The target is a bacterial ferredoxin, a member of a family of small iron-sulfur proteins that carry electrons.

Target sequence: MAKGKSVIHVIDTHWCKGCGICVHFCPKQVLELDKSGKARAVRPEDCIACKLCELRCPDLAIQIQEIQEGENDSKR

The starting design is a 77-residue minibinder: SEREMAMAEMDLHMIELRMLAMRIRRMSGSRGRRAMRVLRRIQMLYYMFYLDPSVNPFRIVRETYYLIRELRRIVLQ

The site on the target includes helical residues such as Ile21, Phe25 and Glu54 to Arg56, and loop residues such as Trp15, Cys19 and Pro58 to Leu60. The binder meets it with two helices.

All structures and outcomes here are computed, not measured, with each edit judged by its predicted interface. Every candidate is made from the best design so far, called the reference, and compared with it. Edits always refer to the binder.

## Candidate 1

Problem: What does p.Asp11Pro + p.Tyr46His do?

Solution: It ranks far worse. In the reference, Asp11 on helix 1 forms a salt bridge with target Arg56, and Tyr46 on helix 2 rests against target Pro58. The edited binder cannot be placed reliably. Proline removes the charge and may distort the helix, but neither edit can be blamed alone.

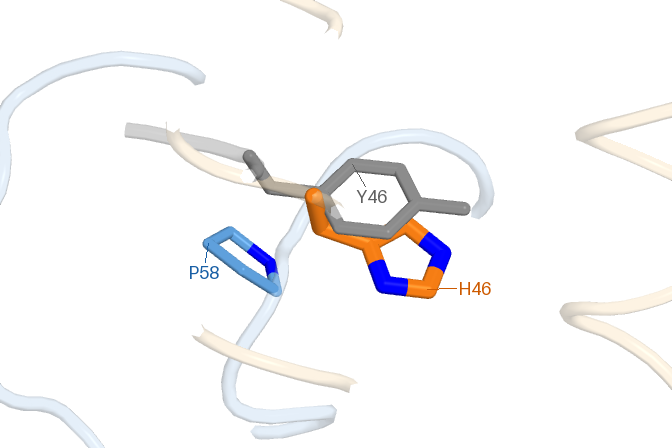
The p.Tyr46His edit beside target Pro58, with the old side chain in gray, the new one in orange and the target in blue. Only one of the repeated predictions is pictured each time, with dashes for its possible hydrogen bonds; the text follows the consensus of the predictions, so the two can differ.

## Candidate 2

Problem: How does p.Arg18Lys, on helix 1, fare?

Solution: It is predicted to improve binding and becomes the reference. Arg18 hydrogen-bonds to the backbone of target Glu54 and lies against Glu54 and Leu60. Lys18 keeps that bond and the Leu60 contact, and adds a bond to the backbone of target Leu55. Its compact charged tip may fit these neighboring carbonyls better.

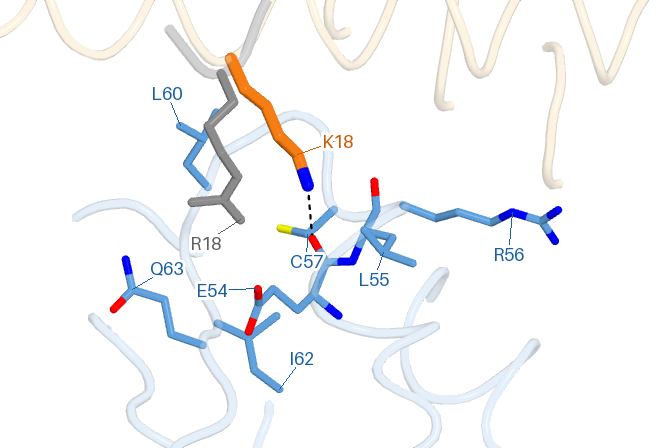
The p.Arg18Lys edit, with target residues including Glu54, Leu55 and Leu60.

## Candidate 3

Problem: What follows from p.Ile15Val, on helix 1?

Solution: The ranking is about the same, and the reference stays. Neither side chain makes lasting contact with the target, which may be why removing a carbon matters little.

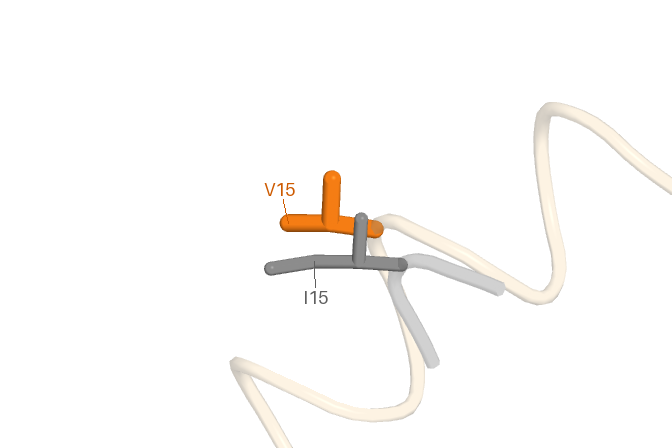
The p.Ile15Val edit, with no target residue near enough to draw.

## Candidate 4

Problem: What is the effect of p.Tyr47Asn, on helix 2?

Solution: The predicted effect is strongly negative. Tyr47 covers target Cys19, Pro58 and Asp59 and hydrogen-bonds to Asp59. With asparagine, no dependable complex emerges. An amide can also donate a hydrogen bond, but probably lacks the reach and surface needed here.

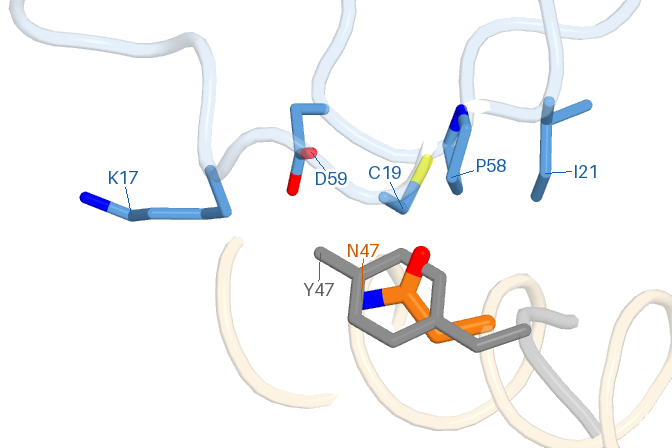
The p.Tyr47Asn edit near target Cys19, Pro58 and Asp59.

## Candidate 5

Problem: How does p.Tyr50Arg, on helix 2, compare?

Solution: It is far inferior by the score. Tyr50 lies against target Ile21, Phe25 and Arg56, whereas the arginine variant has no trustworthy placement. A positive charge likely suits neither the hydrophobic patch nor the target's own arginine.

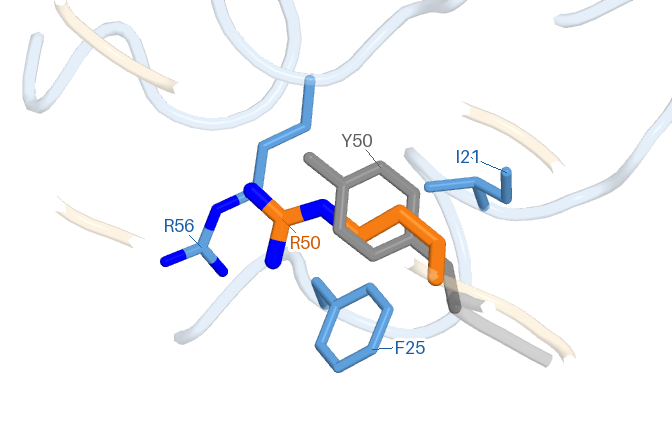
The p.Tyr50Arg edit beside target Ile21, Phe25 and Arg56.

## Candidate 6

Problem: What happens with p.Arg40Leu, on helix 2?

Solution: This edit is computed to be unfavorable. Arg40 only grazes target Lys17 and Asp59, and Leu40 makes no persistent contact. Such faint contacts explain little, though a longer-range attraction to Asp59 may be lost.

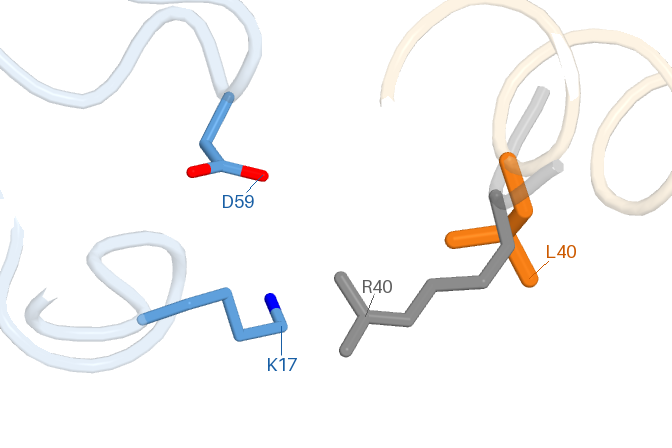
The p.Arg40Leu edit near target Lys17 and Asp59.

## Candidate 7

Problem: Where does p.Asp11Tyr rank?

Solution: It ranks far worse. The acid that pairs with target Arg56 is gone, and the binder's position becomes uncertain. A bulky neutral ring seems unable to replace that charge pairing.

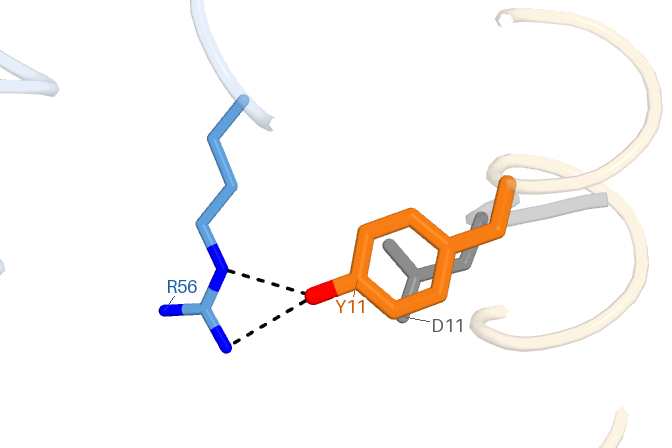
The p.Asp11Tyr edit beside target Arg56.

## Candidate 8

Problem: What does p.Tyr50Leu do?

Solution: It is predicted to impair binding greatly. Leu50 still meets target Phe25 but loses tyrosine's contacts with Ile21 and Arg56. Binder Lys18 also loses its bond to target Glu54, and binder Leu51 leaves target Ile21. New contacts from binder Ile15, Tyr46 and Tyr47 to target Leu55, Arg56 and Ile21, respectively, do not compensate. Spanning this patch appears to take a broad ring, beyond hydrophobicity alone.

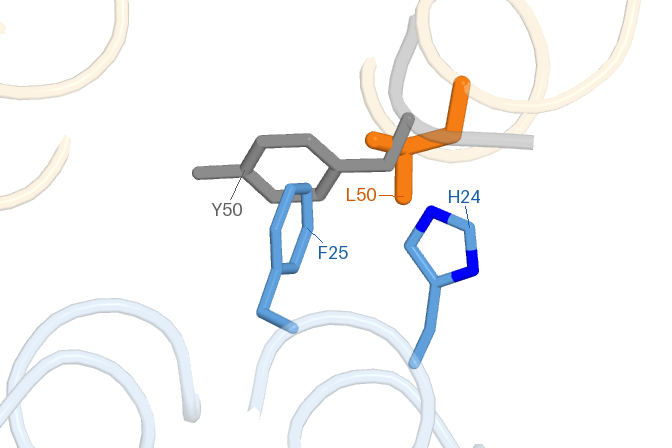
The p.Tyr50Leu edit near target His24 and Phe25, with the old binder laid onto the new pose.

## Candidate 9

Problem: How does p.Tyr47Arg + p.Leu51Phe, both on helix 2, fare?

Solution: The pair is inferior by the score. Arg47 keeps target Cys19 but loses Pro58 and Asp59, including the hydrogen bond. Phe51 touches target Ile21 and His24 as leucine does, while trading Cys19 for Gly20. Binder Tyr46 also comes away from target Pro58. Poorer coverage of that loop is a plausible cause, though the edits' effects cannot be separated.

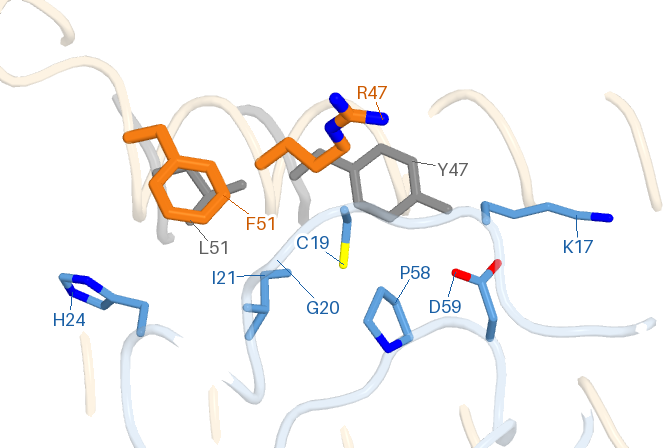
The p.Tyr47Arg + p.Leu51Phe edits near target Cys19, Gly20, Ile21, His24, Pro58 and Asp59.

## Candidate 10

Problem: What follows from p.Gln43Phe, on helix 2?

Solution: It is computed to be highly unfavorable. Gln43 touches target Pro58 and hydrogen-bonds to its backbone. With phenylalanine, the prediction finds no convincing arrangement. The ring cannot supply that bond and may crowd the loop.

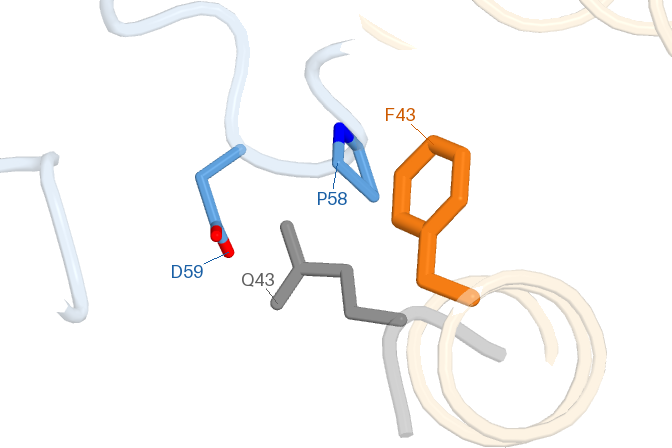
The p.Gln43Phe edit beside target Pro58 and Asp59.

## Candidate 11

Problem: What is the effect of p.Leu17Phe, on helix 1?

Solution: The predicted effect is positive, and Phe17 joins Lys18 in the new reference. Leu17 merely brushes target Pro58, while Phe17 settles against it. Binder Tyr47 also gains contact with target Ile21. Aromatic rings often stack well on proline, and the larger side chain probably fills spare room.

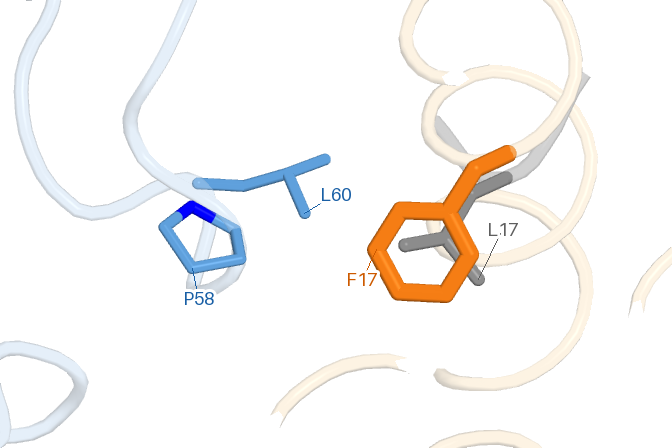
The p.Leu17Phe edit near target Pro58 and Leu60.

## Candidate 12

Problem: How does p.Met22Tyr + p.Gln43Ile compare?

Solution: It ranks far worse. On helix 1, Met22 rests on target Leu60, which Tyr22 scarcely reaches. Ile43 still touches target Pro58 but lacks glutamine's hydrogen bonds to the Pro58 backbone and to Asp59.

The binder also shifts. Its Met14 and Phe17 leave target Pro58, and its Arg25 loses a bond to the backbone of target Asp59. Binder Arg40 gains contact with target Lys17 and a salt bridge to Asp59, without making up the difference. The lost bonds at position 43 are a likely contributor, as in candidate 10, but Tyr22 may share the blame.

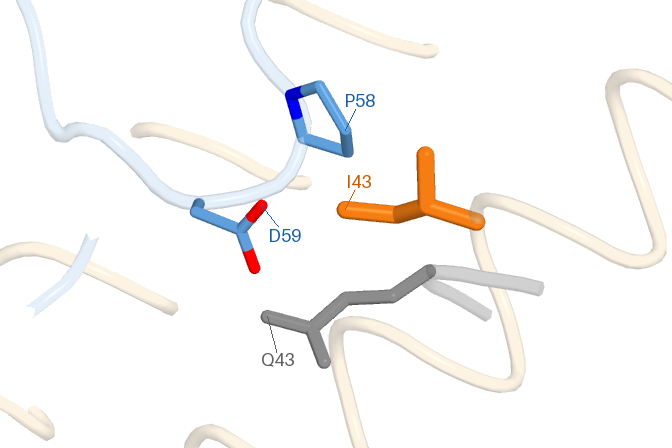
The p.Gln43Ile edit beside target Pro58 and Asp59.

## Candidate 13

Problem: What does p.Ile15Val do now that the binder carries Phe17?

Solution: The predicted effect is essentially neutral, so the reference keeps Ile15. Again, neither residue engages the target consistently.

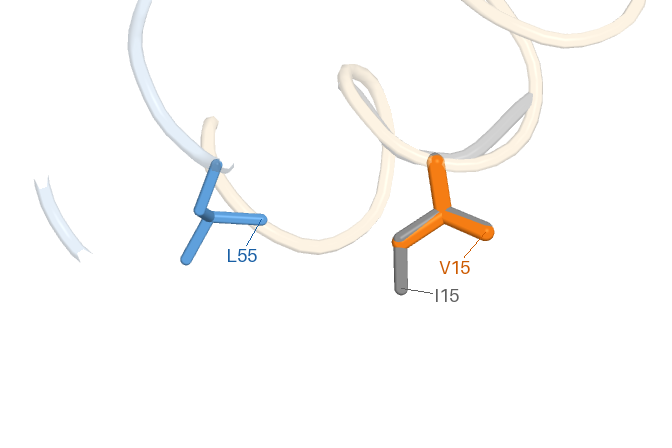
The p.Ile15Val edit near target Leu55.

## Candidate 14

Problem: What happens with p.Asp11Leu?

Solution: By the score, it is far inferior. Leu11 touches target Leu55 but gives up the salt bridge to Arg56, and binder Met7 loses contact with that arginine too. A hydrophobic contact seems a poor exchange for the charge pair.

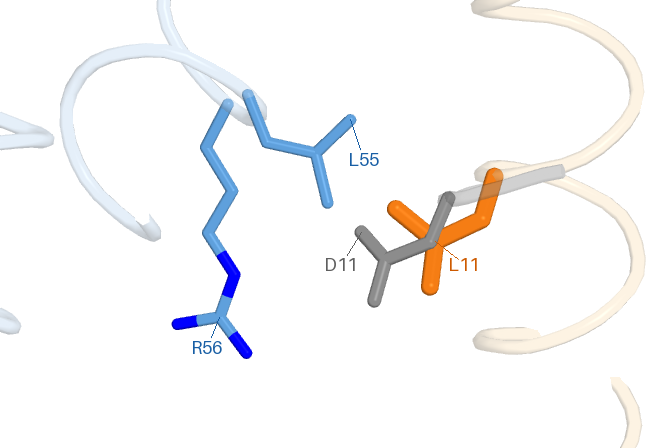
The p.Asp11Leu edit beside target Leu55 and Arg56.

## Candidate 15

Problem: Where does p.Phe17Asn + p.Tyr47Arg rank?

Solution: It ranks far worse. In the reference, both rings meet target Pro58, and Tyr47 also touches target Cys19 and Ile21 and bonds to Asp59. The variant yields no reliable complex. Removing both rings plausibly strips the proline of cover, though each edit's share is unknown.

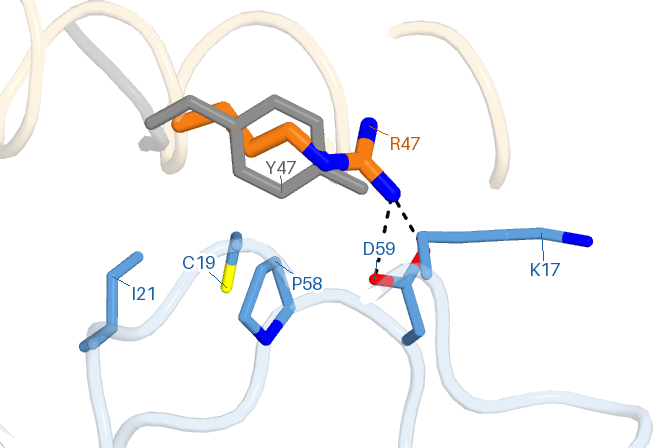
The p.Tyr47Arg edit near target Cys19, Ile21, Pro58 and Asp59.

## Candidate 16

Problem: How does p.Asp11Thr + p.Tyr47His fare?

Solution: Together they are predicted to impair binding severely. Asp11's bridge to target Arg56 and Tyr47's bond to target Asp59 give way to a complex too uncertain to interpret. Threonine lacks the charge and histidine is shorter than tyrosine, so either or both could be responsible.

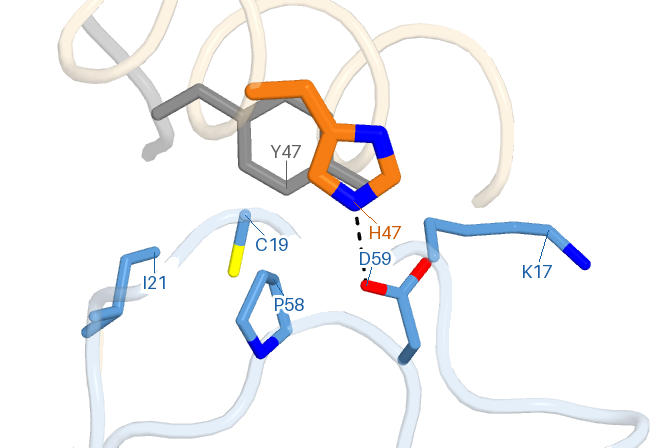
The p.Tyr47His edit near target Cys19, Ile21, Pro58 and Asp59.

## Candidate 17

Problem: What follows from p.Glu4His + p.Asp52Asn, on helix 1 and in a loop respectively?

Solution: The pair is computed to be favorable and becomes the reference. Neither position holds a stable target contact before or after, although binder Met14 gains one with target Leu55. Both edits remove a negative charge, but the contacts do not clearly explain the gain, and neither edit earns credit alone.

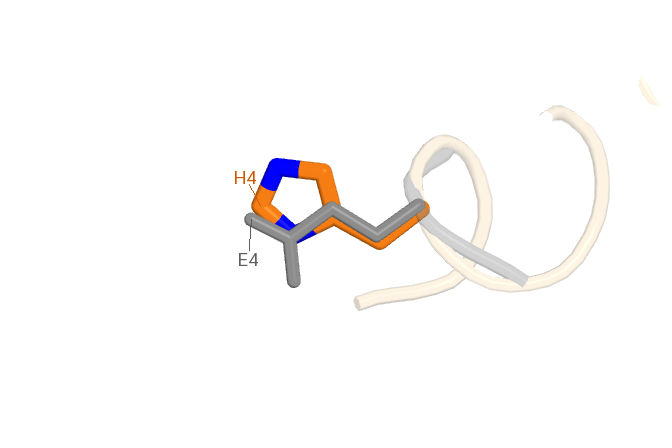
The p.Glu4His edit, with no target residue near enough to draw.

## The design and its interface

The best design is candidate 17, which carries p.Glu4His + p.Leu17Phe + p.Arg18Lys + p.Asp52Asn. It ranks far better than the start, and its interface is predicted with confidence.

Final sequence: SERHMAMAEMDLHMIEFKMLAMRIRRMSGSRGRRAMRVLRRIQMLYYMFYLNPSVNPFRIVRETYYLIRELRRIVLQ

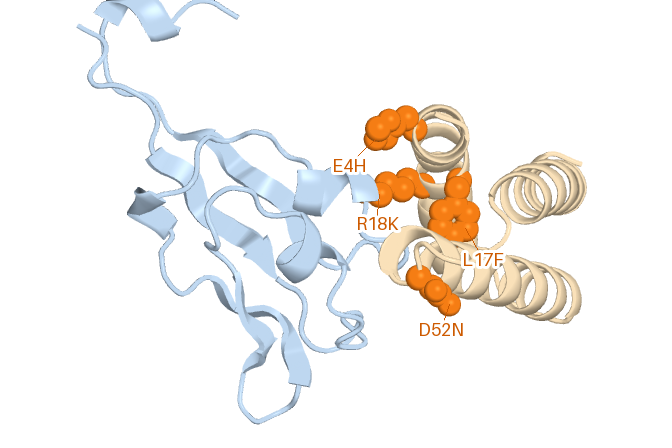
The whole final complex, with the target in pale blue, the binder in pale orange and side chains that differ from the start as orange spheres.

The predictions favor a binder that surrounds target Pro58 with Met14 and the rings of Phe17, Tyr46 and Tyr47, while its Tyr50 spans target Ile21, Phe25 and Arg56. They also favor well-placed polar groups: an acid at binder position 11 for target Arg56, lysine at 18 for the backbone of target Glu54 and Leu55, and hydrogen-bond donors at 43 and 47, glutamine and tyrosine, for the target's Pro58 and Asp59 loop. Binder Met7, Ala21, Arg25 and Leu51 complete the interface, though, like Met14 and Tyr46, they are never edited alone.

The predictions disfavor neutral residues at binder position 11, hydrophobic ones at 43, leucine in place of Arg40, and smaller or positively charged replacements for Tyr47 and Tyr50.